# Editing an antibody Fv against a DUF192 domain-containing protein

Target, a DUF192 domain-containing protein: MTPSVVLEPGGVVLATRVRRARTLRERTRGLVGAPELVPGECLWIERPAHSLPGDAVHTFGMRYAVDVLFCDRDGGVRHVIHGLRPGRVSRFVPGARYVLELPAGTLDNDLAPGGRIIID

Starting Fv, numbered sequentially along each chain: VH: EVQLVESGGGLVRPGRSLRLSCTVSGFTFSDYFMSWVRQAPGKGLEWISFIVIKAFGGTKEYAASVKGRFTISRDDSKNIAYLQMNSLKTEDTAVYYCTRLEVRGEIEEGPPYMDVWGQGTTVTVSS VL: DIQMTQSPSSLSASVGDRVTITCRTSQDISNFLAWYQQKPGKAPKLLIFDASKLQTGVPSRFSGSGSGTVFTLTISSLQPEDFAAYYCQQYDDYPWTFGQGTRLEIK

Predicted structure:
Amino acid sequence: MTPSVVLEPGGVVLATRVRRARTLRERTRGLVGAPELVPGECLWIERPAHSLPGDAVHTFGMRYAVDVLFCDRDGGVRHVIHGLRPGRVSRFVPGARYVLELPAGTLDNDLAPGGRIIID
Amino acid sequence: EVQLVESGGGLVRPGRSLRLSCTVSGFTFSDYFMSWVRQAPGKGLEWISFIVIKAFGGTKEYAASVKGRFTISRDDSKNIAYLQMNSLKTEDTAVYYCTRLEVRGEIEEGPPYMDVWGQGTTVTVSS
Amino acid sequence: DIQMTQSPSSLSASVGDRVTITCRTSQDISNFLAWYQQKPGKAPKLLIFDASKLQTGVPSRFSGSGSGTVFTLTISSLQPEDFAAYYCQQYDDYPWTFGQGTRLEIK
Repeated sequence: MTPSVVLEPGGVVLATRVRRARTLRERTRGLVGAPELVPGECLWIERPAHSLPGDAVHTFGMRYAVDVLFCDRDGGVRHVIHGLRPGRVSRFVPGARYVLELPAGTLDNDLAPGGRIIID
Repeated sequence: EVQLVESGGGLVRPGRSLRLSCTVSGFTFSDYFMSWVRQAPGKGLEWISFIVIKAFGGTKEYAASVKGRFTISRDDSKNIAYLQMNSLKTEDTAVYYCTRLEVRGEIEEGPPYMDVWGQGTTVTVSS
Repeated sequence: DIQMTQSPSSLSASVGDRVTITCRTSQDISNFLAWYQQKPGKAPKLLIFDASKLQTGVPSRFSGSGSGTVFTLTISSLQPEDFAAYYCQQYDDYPWTFGQGTRLEIK
């Protein structure tokens, strides 16, 4: 079955194709050296339960902007970055357990913390 | 306190190589990006390269004027950043500065910026 | 590449004068602009970052303003040690680029 990433409330489908970053190397590199995300696709980065504070998202080595969601273990959205351009570093987001990176413009400009991501 | 000390400059003929070193002290080197900027005699400043920290994958960027010829690197255990300069040309003649990049982090999103500079080392490329 | 144009290229001023140096950029760089001071034979020193934030240890007579494509460095009451070259620099996009410099001379 093809997983979908859905934002609640509202049922907005954010992605239908999910790349996963599981190993330490994959989590460190993120999208660097990988094909550019296309509409309907996201990168899912899982963080260990005891990730170090300051595991910031960065875009060094990238050539395009991305939207970024920081989520807790229950899928609650804790922080949103719209159009993080290359050569940037995010702030630390306490309680974040996974991060979604999506093509810039995928997230509604009005999206704020308080929603929930559902993934199957 | 915070110090960056460049070394390894000198007079060299075109086509030859030099390696510059930037020895740092007074801060936790592994937490900071590093960059090189040069200044030709009587000219302005030109950014040439930076290297990010290991936690961010050690990504390197280069100005077009040096890409393919220069290699930036770092050894966190020795507190040294390096610039390997190959295939030197007369237009590479300059004072070379290493710089420390403040990485923002906890408070704001954004690009890093150069907050501390070394004293520079002079490279002269002449036939 | 983002082009950075400083004006004036040089100026003469007296101790106590108010001095303004302008930096114009070829595209919007938000507030990602730094100002540096460089004295003869010395390395550049950061004065201002993020267009208007004063670096620690820099005297309060220095200030920066602007956003987008036009930025200014102001010295409110010129001191003898302020006679130097001044450079703006953008760090919004690669390659990072500098203005051509402004020489501030005593007269």

Nothing here is measured experimentally; all structures and binding effects are computational predictions.

## Mutant 1

Heavy p.Phe56Met (CDR-H2) with light p.Phe32Tyr (CDR-L1) strengthens predicted binding to the target. Heavy Met56 keeps the packing and backbone hydrogen bond to target His58, while trading target Val89 for Ala56. Light Tyr32 still lies against target Arg88, a suitable partner for an aromatic ring. Neither edit is tested alone, and both enter the current lead.

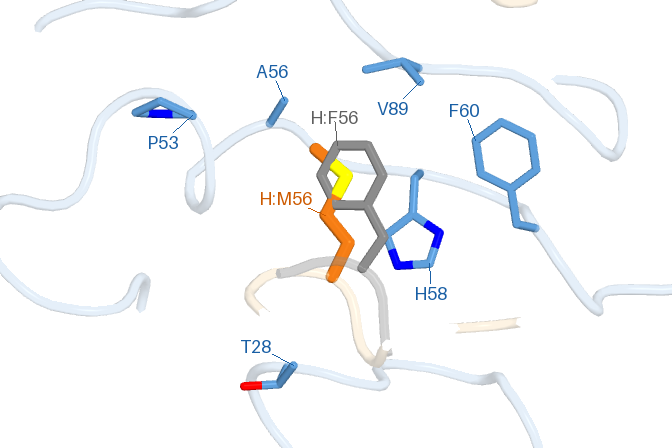
Heavy p.Phe56Met near target Ala56, His58 and Val89, with the old side chain gray, the new one orange and target residues blue. Each close-up shows one of several predicted models, with close polar atoms joined by dashes; the description keeps to bonds found in a majority of the models.

## Mutant 2

The predicted affinity of the heavy p.Met56Leu, p.Gly57Phe and p.Ile107Met mutant comes out far behind the current lead. No reliable complex emerges. In the lead, heavy Gly57 (CDR-H2) grazes target Thr28 and Arg29, and heavy Ile107 (CDR-H3) grazes target Arg91. A ring replacing glycine may crowd the loop that holds target His58.

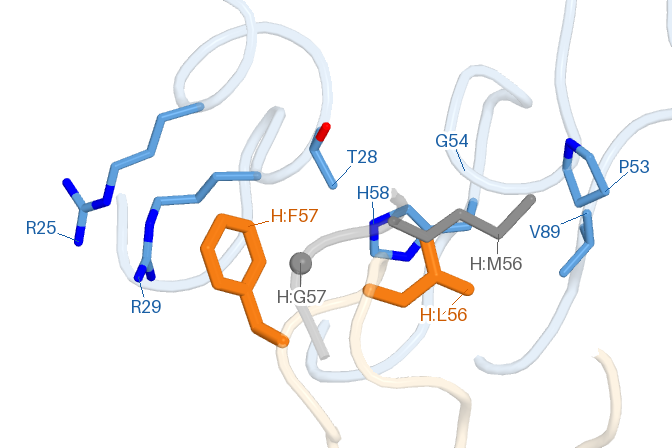
Heavy p.Met56Leu and p.Gly57Phe near target Thr28, Arg29 and His58.

## Mutant 3

Combining heavy p.Asp31Glu (CDR-H1), heavy p.Pro112Phe (CDR-H3) and light p.Tyr32Ala hurts predicted binding. The old residues rest against target Pro53, Phe60 and Arg88, respectively; the new contacts are uncertain. Losing proline's rigidity or tyrosine's broad face could be responsible.

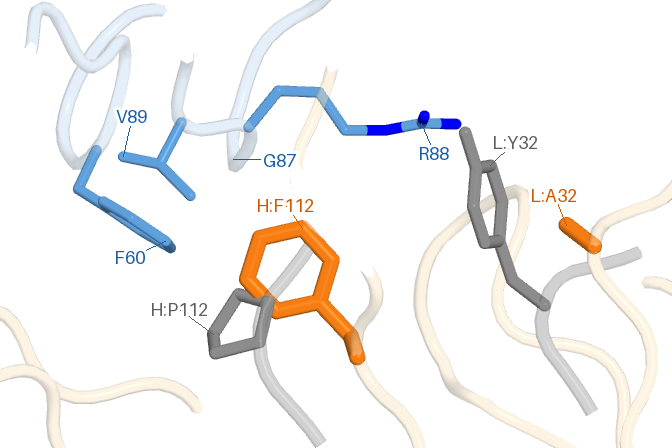
Heavy p.Pro112Phe and light p.Tyr32Ala near target Phe60 and Arg88.

## Mutant 4

For this binder, heavy p.Ile53Ser, p.Met56Phe and p.Pro111Ala together help predicted binding. In CDR-H2, the restored heavy Phe56 spans target Gly54, His58, Phe60 and Val89, while heavy Ser53 gives up a faint contact with target Pro53. In CDR-H3, heavy Ala111 meets target Arg88 as proline did. The ring's wider coverage than methionine may contribute, although contacts also change elsewhere. This becomes the current lead.

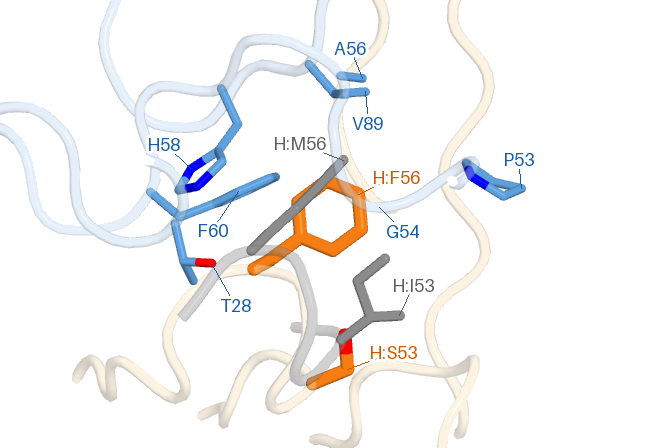
Heavy p.Met56Phe and p.Ile53Ser near target Pro53, His58, Phe60 and Val89.

## Mutant 5

Heavy p.Gly105Leu, p.Glu106Asn and p.Glu108Asp, all in CDR-H3, strengthen modelled binding. These positions previously made little or no contact. Now heavy Asp108 forms a salt bridge with target Arg91, hydrogen-bonds to target His79 and touches target Ile81. Heavy Leu105 leans on target Val89 and pairs backbones with target Phe92, while heavy Asn106 and Ile107 gain backbone hydrogen bonds to target Arg91.

The loop seems to settle along the target, with the shorter acid well placed for the positive arginine. All three edits join the current lead.

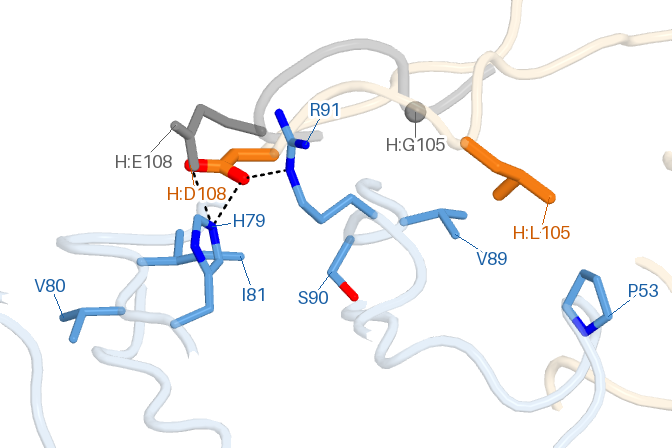
Heavy p.Glu108Asp and p.Gly105Leu near target His79, Ile81, Val89 and Arg91.

## Mutant 6

With heavy p.Ile107Tyr, p.Glu109Asn and p.Pro112Asp in CDR-H3, computed affinity falls far behind the current lead. The Fv cannot be placed with confidence. In the lead, heavy Ile107 pairs backbones with target Arg91, heavy Glu109 contacts target Leu84, Arg85 and Arg88, and heavy Pro112 meets target Phe60. A charge beside that nonpolar ring is one plausible cost.

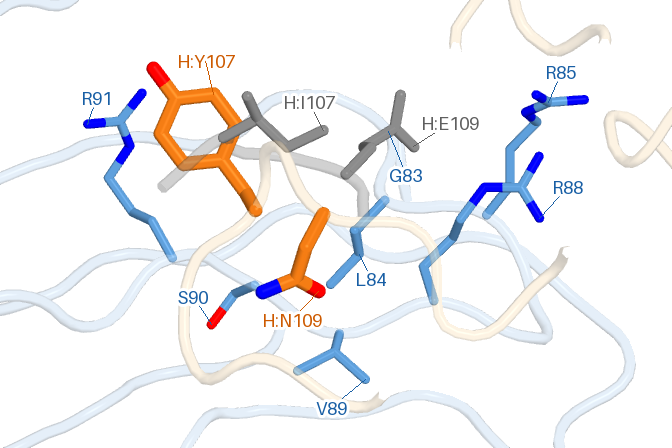
Heavy p.Glu109Asn and p.Ile107Tyr, laid onto the earlier design's pose, near target Leu84, Arg88 and Arg91.

## Mutant 7

Pairing heavy p.Phe33Lys (CDR-H1) with heavy p.Leu105His hurts predicted binding. Heavy Lys33 still touches target Phe60, probably a poorer match than ring against ring. Heavy His105 reaches target Val89, Ser90 and Arg91 but lacks leucine's backbone bond to target Phe92. Heavy Asn106 and Ile107 lose their bonds to target Arg91, and new salt bridges elsewhere apparently do not compensate.

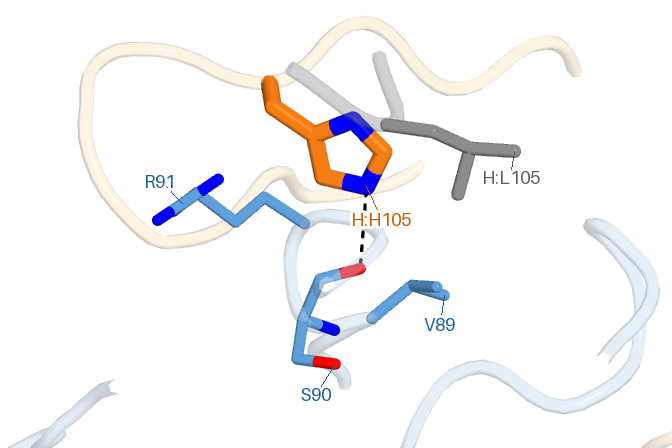
Heavy p.Leu105His near target Val89, Ser90 and Arg91, with the old binder laid onto the new pose.

## Mutant 8

For this binder, heavy p.Phe33Tyr with p.Ala111His greatly hinders predicted binding. No dependable pose results. The added hydroxyl may be unwelcome where heavy Phe33 meets target Phe60, or histidine may not fit where alanine sits against target Arg88.

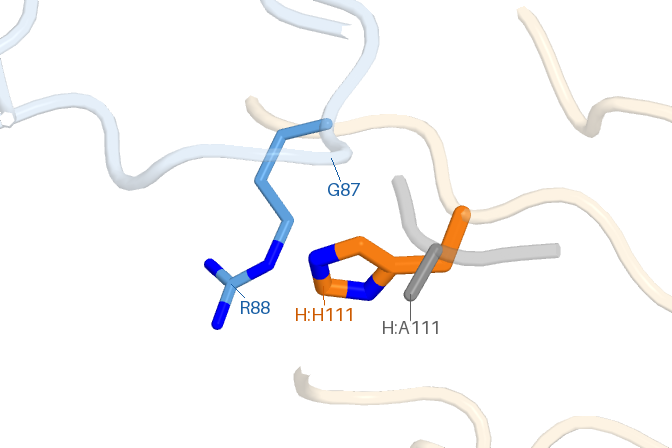
Heavy p.Ala111His near target Gly87 and Arg88.

## Mutant 9

Heavy p.Phe56Gln, p.Gly57Tyr and p.Glu109Trp sharply weaken predicted binding. The pose shifts, and heavy Gln56 keeps none of phenylalanine's steady contacts. Heavy Tyr57 now reaches target Leu24 and Thr28, and heavy Trp109 adds target Ile81 but drops the hydrogen bond to target Arg85. The new aromatic packing does not appear to repay what is lost.

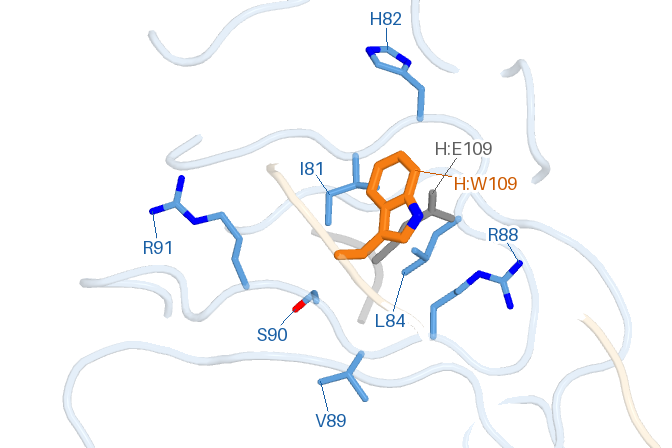
Heavy p.Glu109Trp near target Ile81, Leu84 and Arg88.

## Mutant 10

The expected affinity of the heavy p.Phe56Asp and p.Pro112Leu mutant comes out far behind the current lead. Its binding geometry is unresolved. Both old residues touch target Phe60; aspartate probably suits that nonpolar surface poorly, and leucine may loosen the loop.

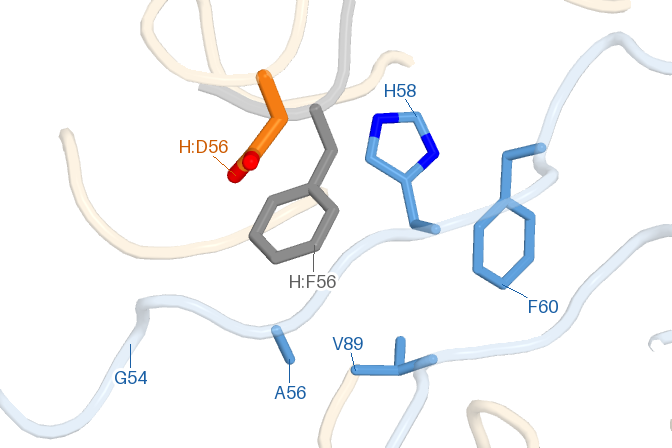
Heavy p.Phe56Asp near target His58, Phe60 and Val89.

## Mutant 11

Combining heavy p.Phe33Met, heavy p.Phe56Leu and light p.Tyr91Trp (CDR-L3) badly hurts predicted binding. No trustworthy complex forms. The heavy edits remove rings from around target Phe60, so hydrophobicity alone may be insufficient there. The larger tryptophan, replacing a tyrosine that only brushes target Arg88, could also interfere.

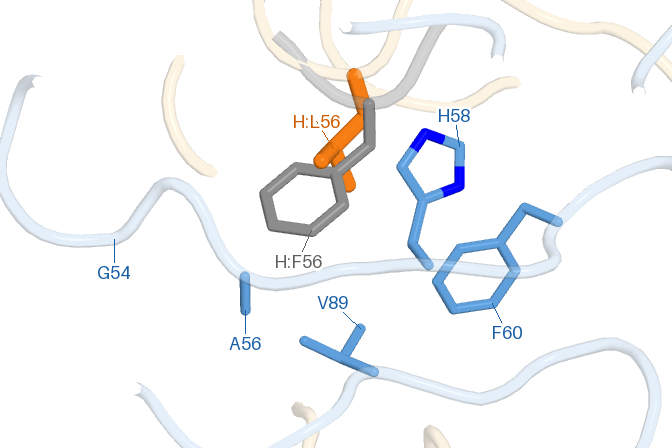
Heavy p.Phe56Leu near target His58, Phe60 and Val89.

## Mutant 12

For this binder, heavy p.Phe56Met, heavy p.Asp108Asn and light p.Tyr32Ser strongly hinder modelled binding. The new contacts cannot be assigned. Heavy Met56 belonged to an earlier lead, so suspicion falls more on removing the charge facing target Arg91 or the ring against target Arg88.

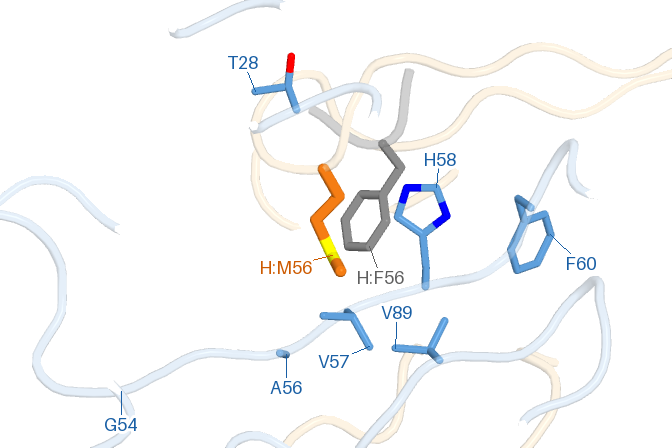
Heavy p.Phe56Met near target Ala56, His58 and Phe60.

## Mutant 13

Heavy p.Val52Tyr and p.Lys54Thr (CDR-H2), with heavy p.Ala111Tyr, greatly weaken predicted binding. No convincing pose is found. Heavy Lys54 only skims target Thr28 in the lead, whereas heavy Val52 and Ala111 sit against target Phe60 and Arg88. Tyrosine may be too large for either of those sites.

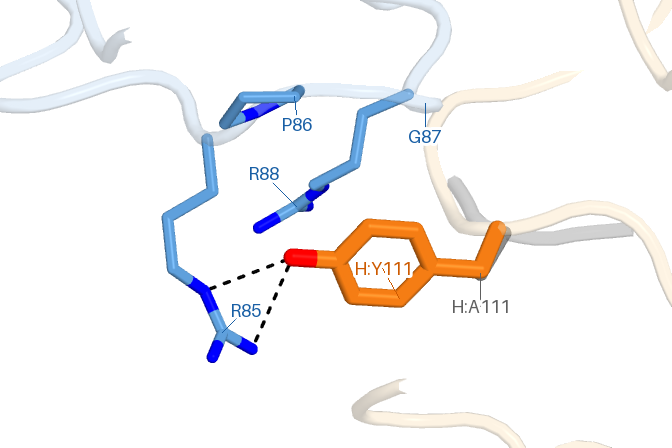
Heavy p.Ala111Tyr near target Arg85, Gly87 and Arg88.

## Mutant 14

With heavy p.Thr59Asn (CDR-H2) and p.Pro112Tyr, predicted affinity trails the current lead by a wide margin. The Fv's placement is uncertain. Both original side chains border target Phe60, and a polar amide or a bulky ring could spoil that fit.

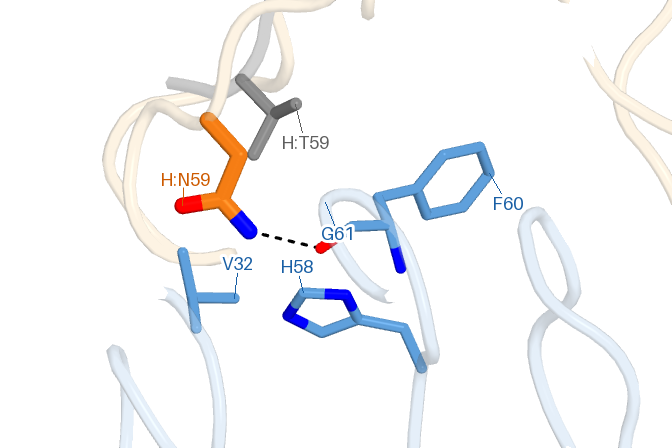
Heavy p.Thr59Asn near target Phe60 and Gly61.

## Mutant 15

Pairing heavy p.Val52Thr with heavy p.Gly110Ser (CDR-H3) helps predicted binding. Threonine, branched like valine, stays against target Phe60, and serine preserves glycine's backbone pairing with target Val89. Heavy Glu109 gains a salt bridge with target Arg88, while heavy Leu105 leaves target Val89. The salt bridge may explain the gain, but neither edit is isolated. Both enter the current lead.

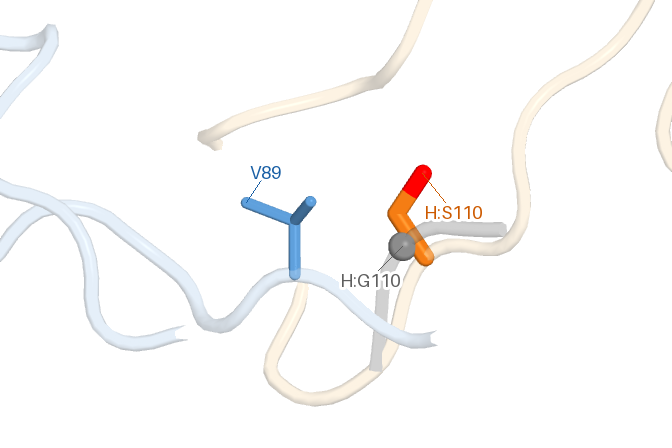
Heavy p.Gly110Ser near target Val89.

## Mutant 16

For this binder, heavy p.Asp108Tyr with light p.Tyr94Asn (CDR-L3) severely hinders predicted binding. Heavy Tyr108 still touches target His79 and Ile81 and pairs backbones with target Arg91, but aspartate's salt bridge and its hydrogen bond to His79 disappear, a likely cost. Light Asn94 loses tyrosine's marginal contact with target Phe60 and Gly87.

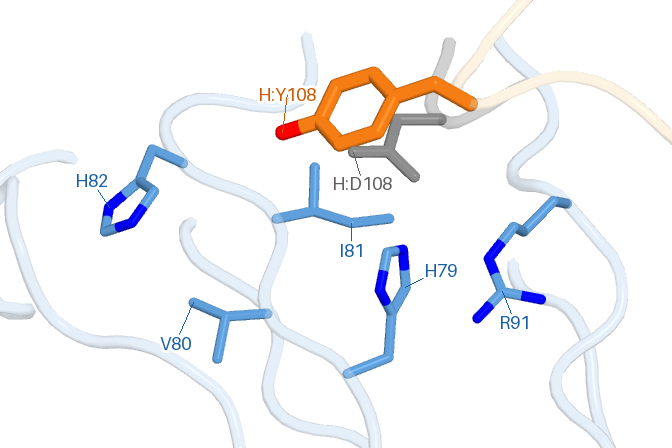
Heavy p.Asp108Tyr near target His79, Ile81 and Arg91.

## Mutant 17

Heavy p.Asn106Glu, heavy p.Asp108Glu and light p.Asp93Glu (CDR-L3) weaken predicted binding. Heavy Glu106 loses the bond to target Arg91. Heavy Glu108 keeps the hydrogen bond to target His79, but leaves target Ile81 and swaps the Arg91 salt bridge for a backbone bond, suggesting that length matters alongside charge. Light Glu93 gains only a glancing contact with target Arg85.

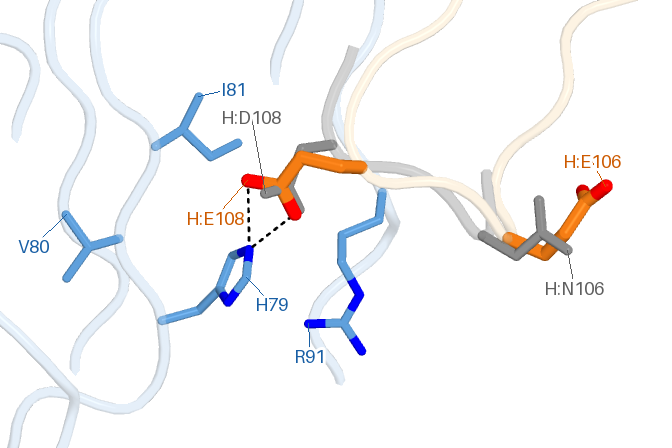
Heavy p.Asp108Glu and p.Asn106Glu near target His79, Ile81 and Arg91.

## The resulting design

Mutant 15 is the best overall, with a confidently modelled interface and far better predicted binding than the start. It carries heavy p.Val52Thr, p.Ile53Ser, p.Gly105Leu, p.Glu106Asn, p.Glu108Asp, p.Gly110Ser and p.Pro111Ala, plus light p.Phe32Tyr.

Its sequence: VH: EVQLVESGGGLVRPGRSLRLSCTVSGFTFSDYFMSWVRQAPGKGLEWISFITSKAFGGTKEYAASVKGRFTISRDDSKNIAYLQMNSLKTEDTAVYYCTRLEVRLNIDESAPYMDVWGQGTTVTVSS VL: DIQMTQSPSSLSASVGDRVTITCRTSQDISNYLAWYQQKPGKAPKLLIFDASKLQTGVPSRFSGSGSGTVFTLTISSLQPEDFAAYYCQQYDDYPWTFGQGTRLEIK

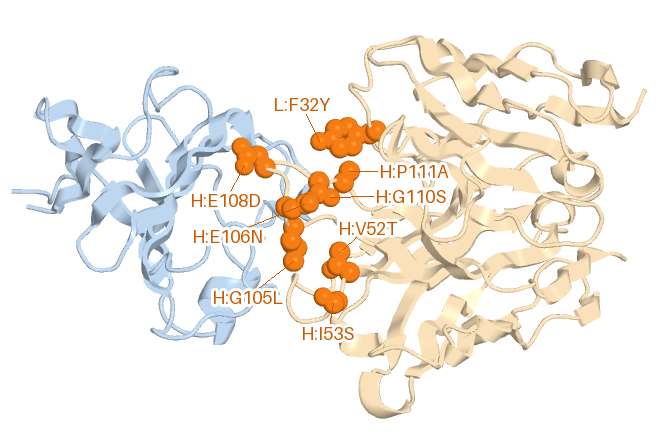
The whole final complex, with the target pale blue, the binder pale orange and side chains that differ from the start as orange spheres.

## What this target wants

The predictions favor an uncharged enclosure for target Phe60: aromatic heavy Phe33, Phe50 and Phe56, with compact heavy Thr52, Thr59 and Pro112. They also favor a CDR-H3 backbone that bonds to target Val89, Arg91 and Phe92 through heavy positions 105 to 107 and 110.

Acids suit the target's arginines: the short heavy Asp108 for Arg91, heavy Glu109 for Arg88, and light Asp92 for Arg85 and Arg88. A small heavy Ala111 and an aromatic light Tyr32 complete the packing on target Arg88.

Because edits always come in groups, individual preferences remain inferences. The predictions argue against charged or strongly polar replacements for heavy Phe33 and Phe56, rings at heavy 57 or 111, and replacing heavy Pro112 or Asp108.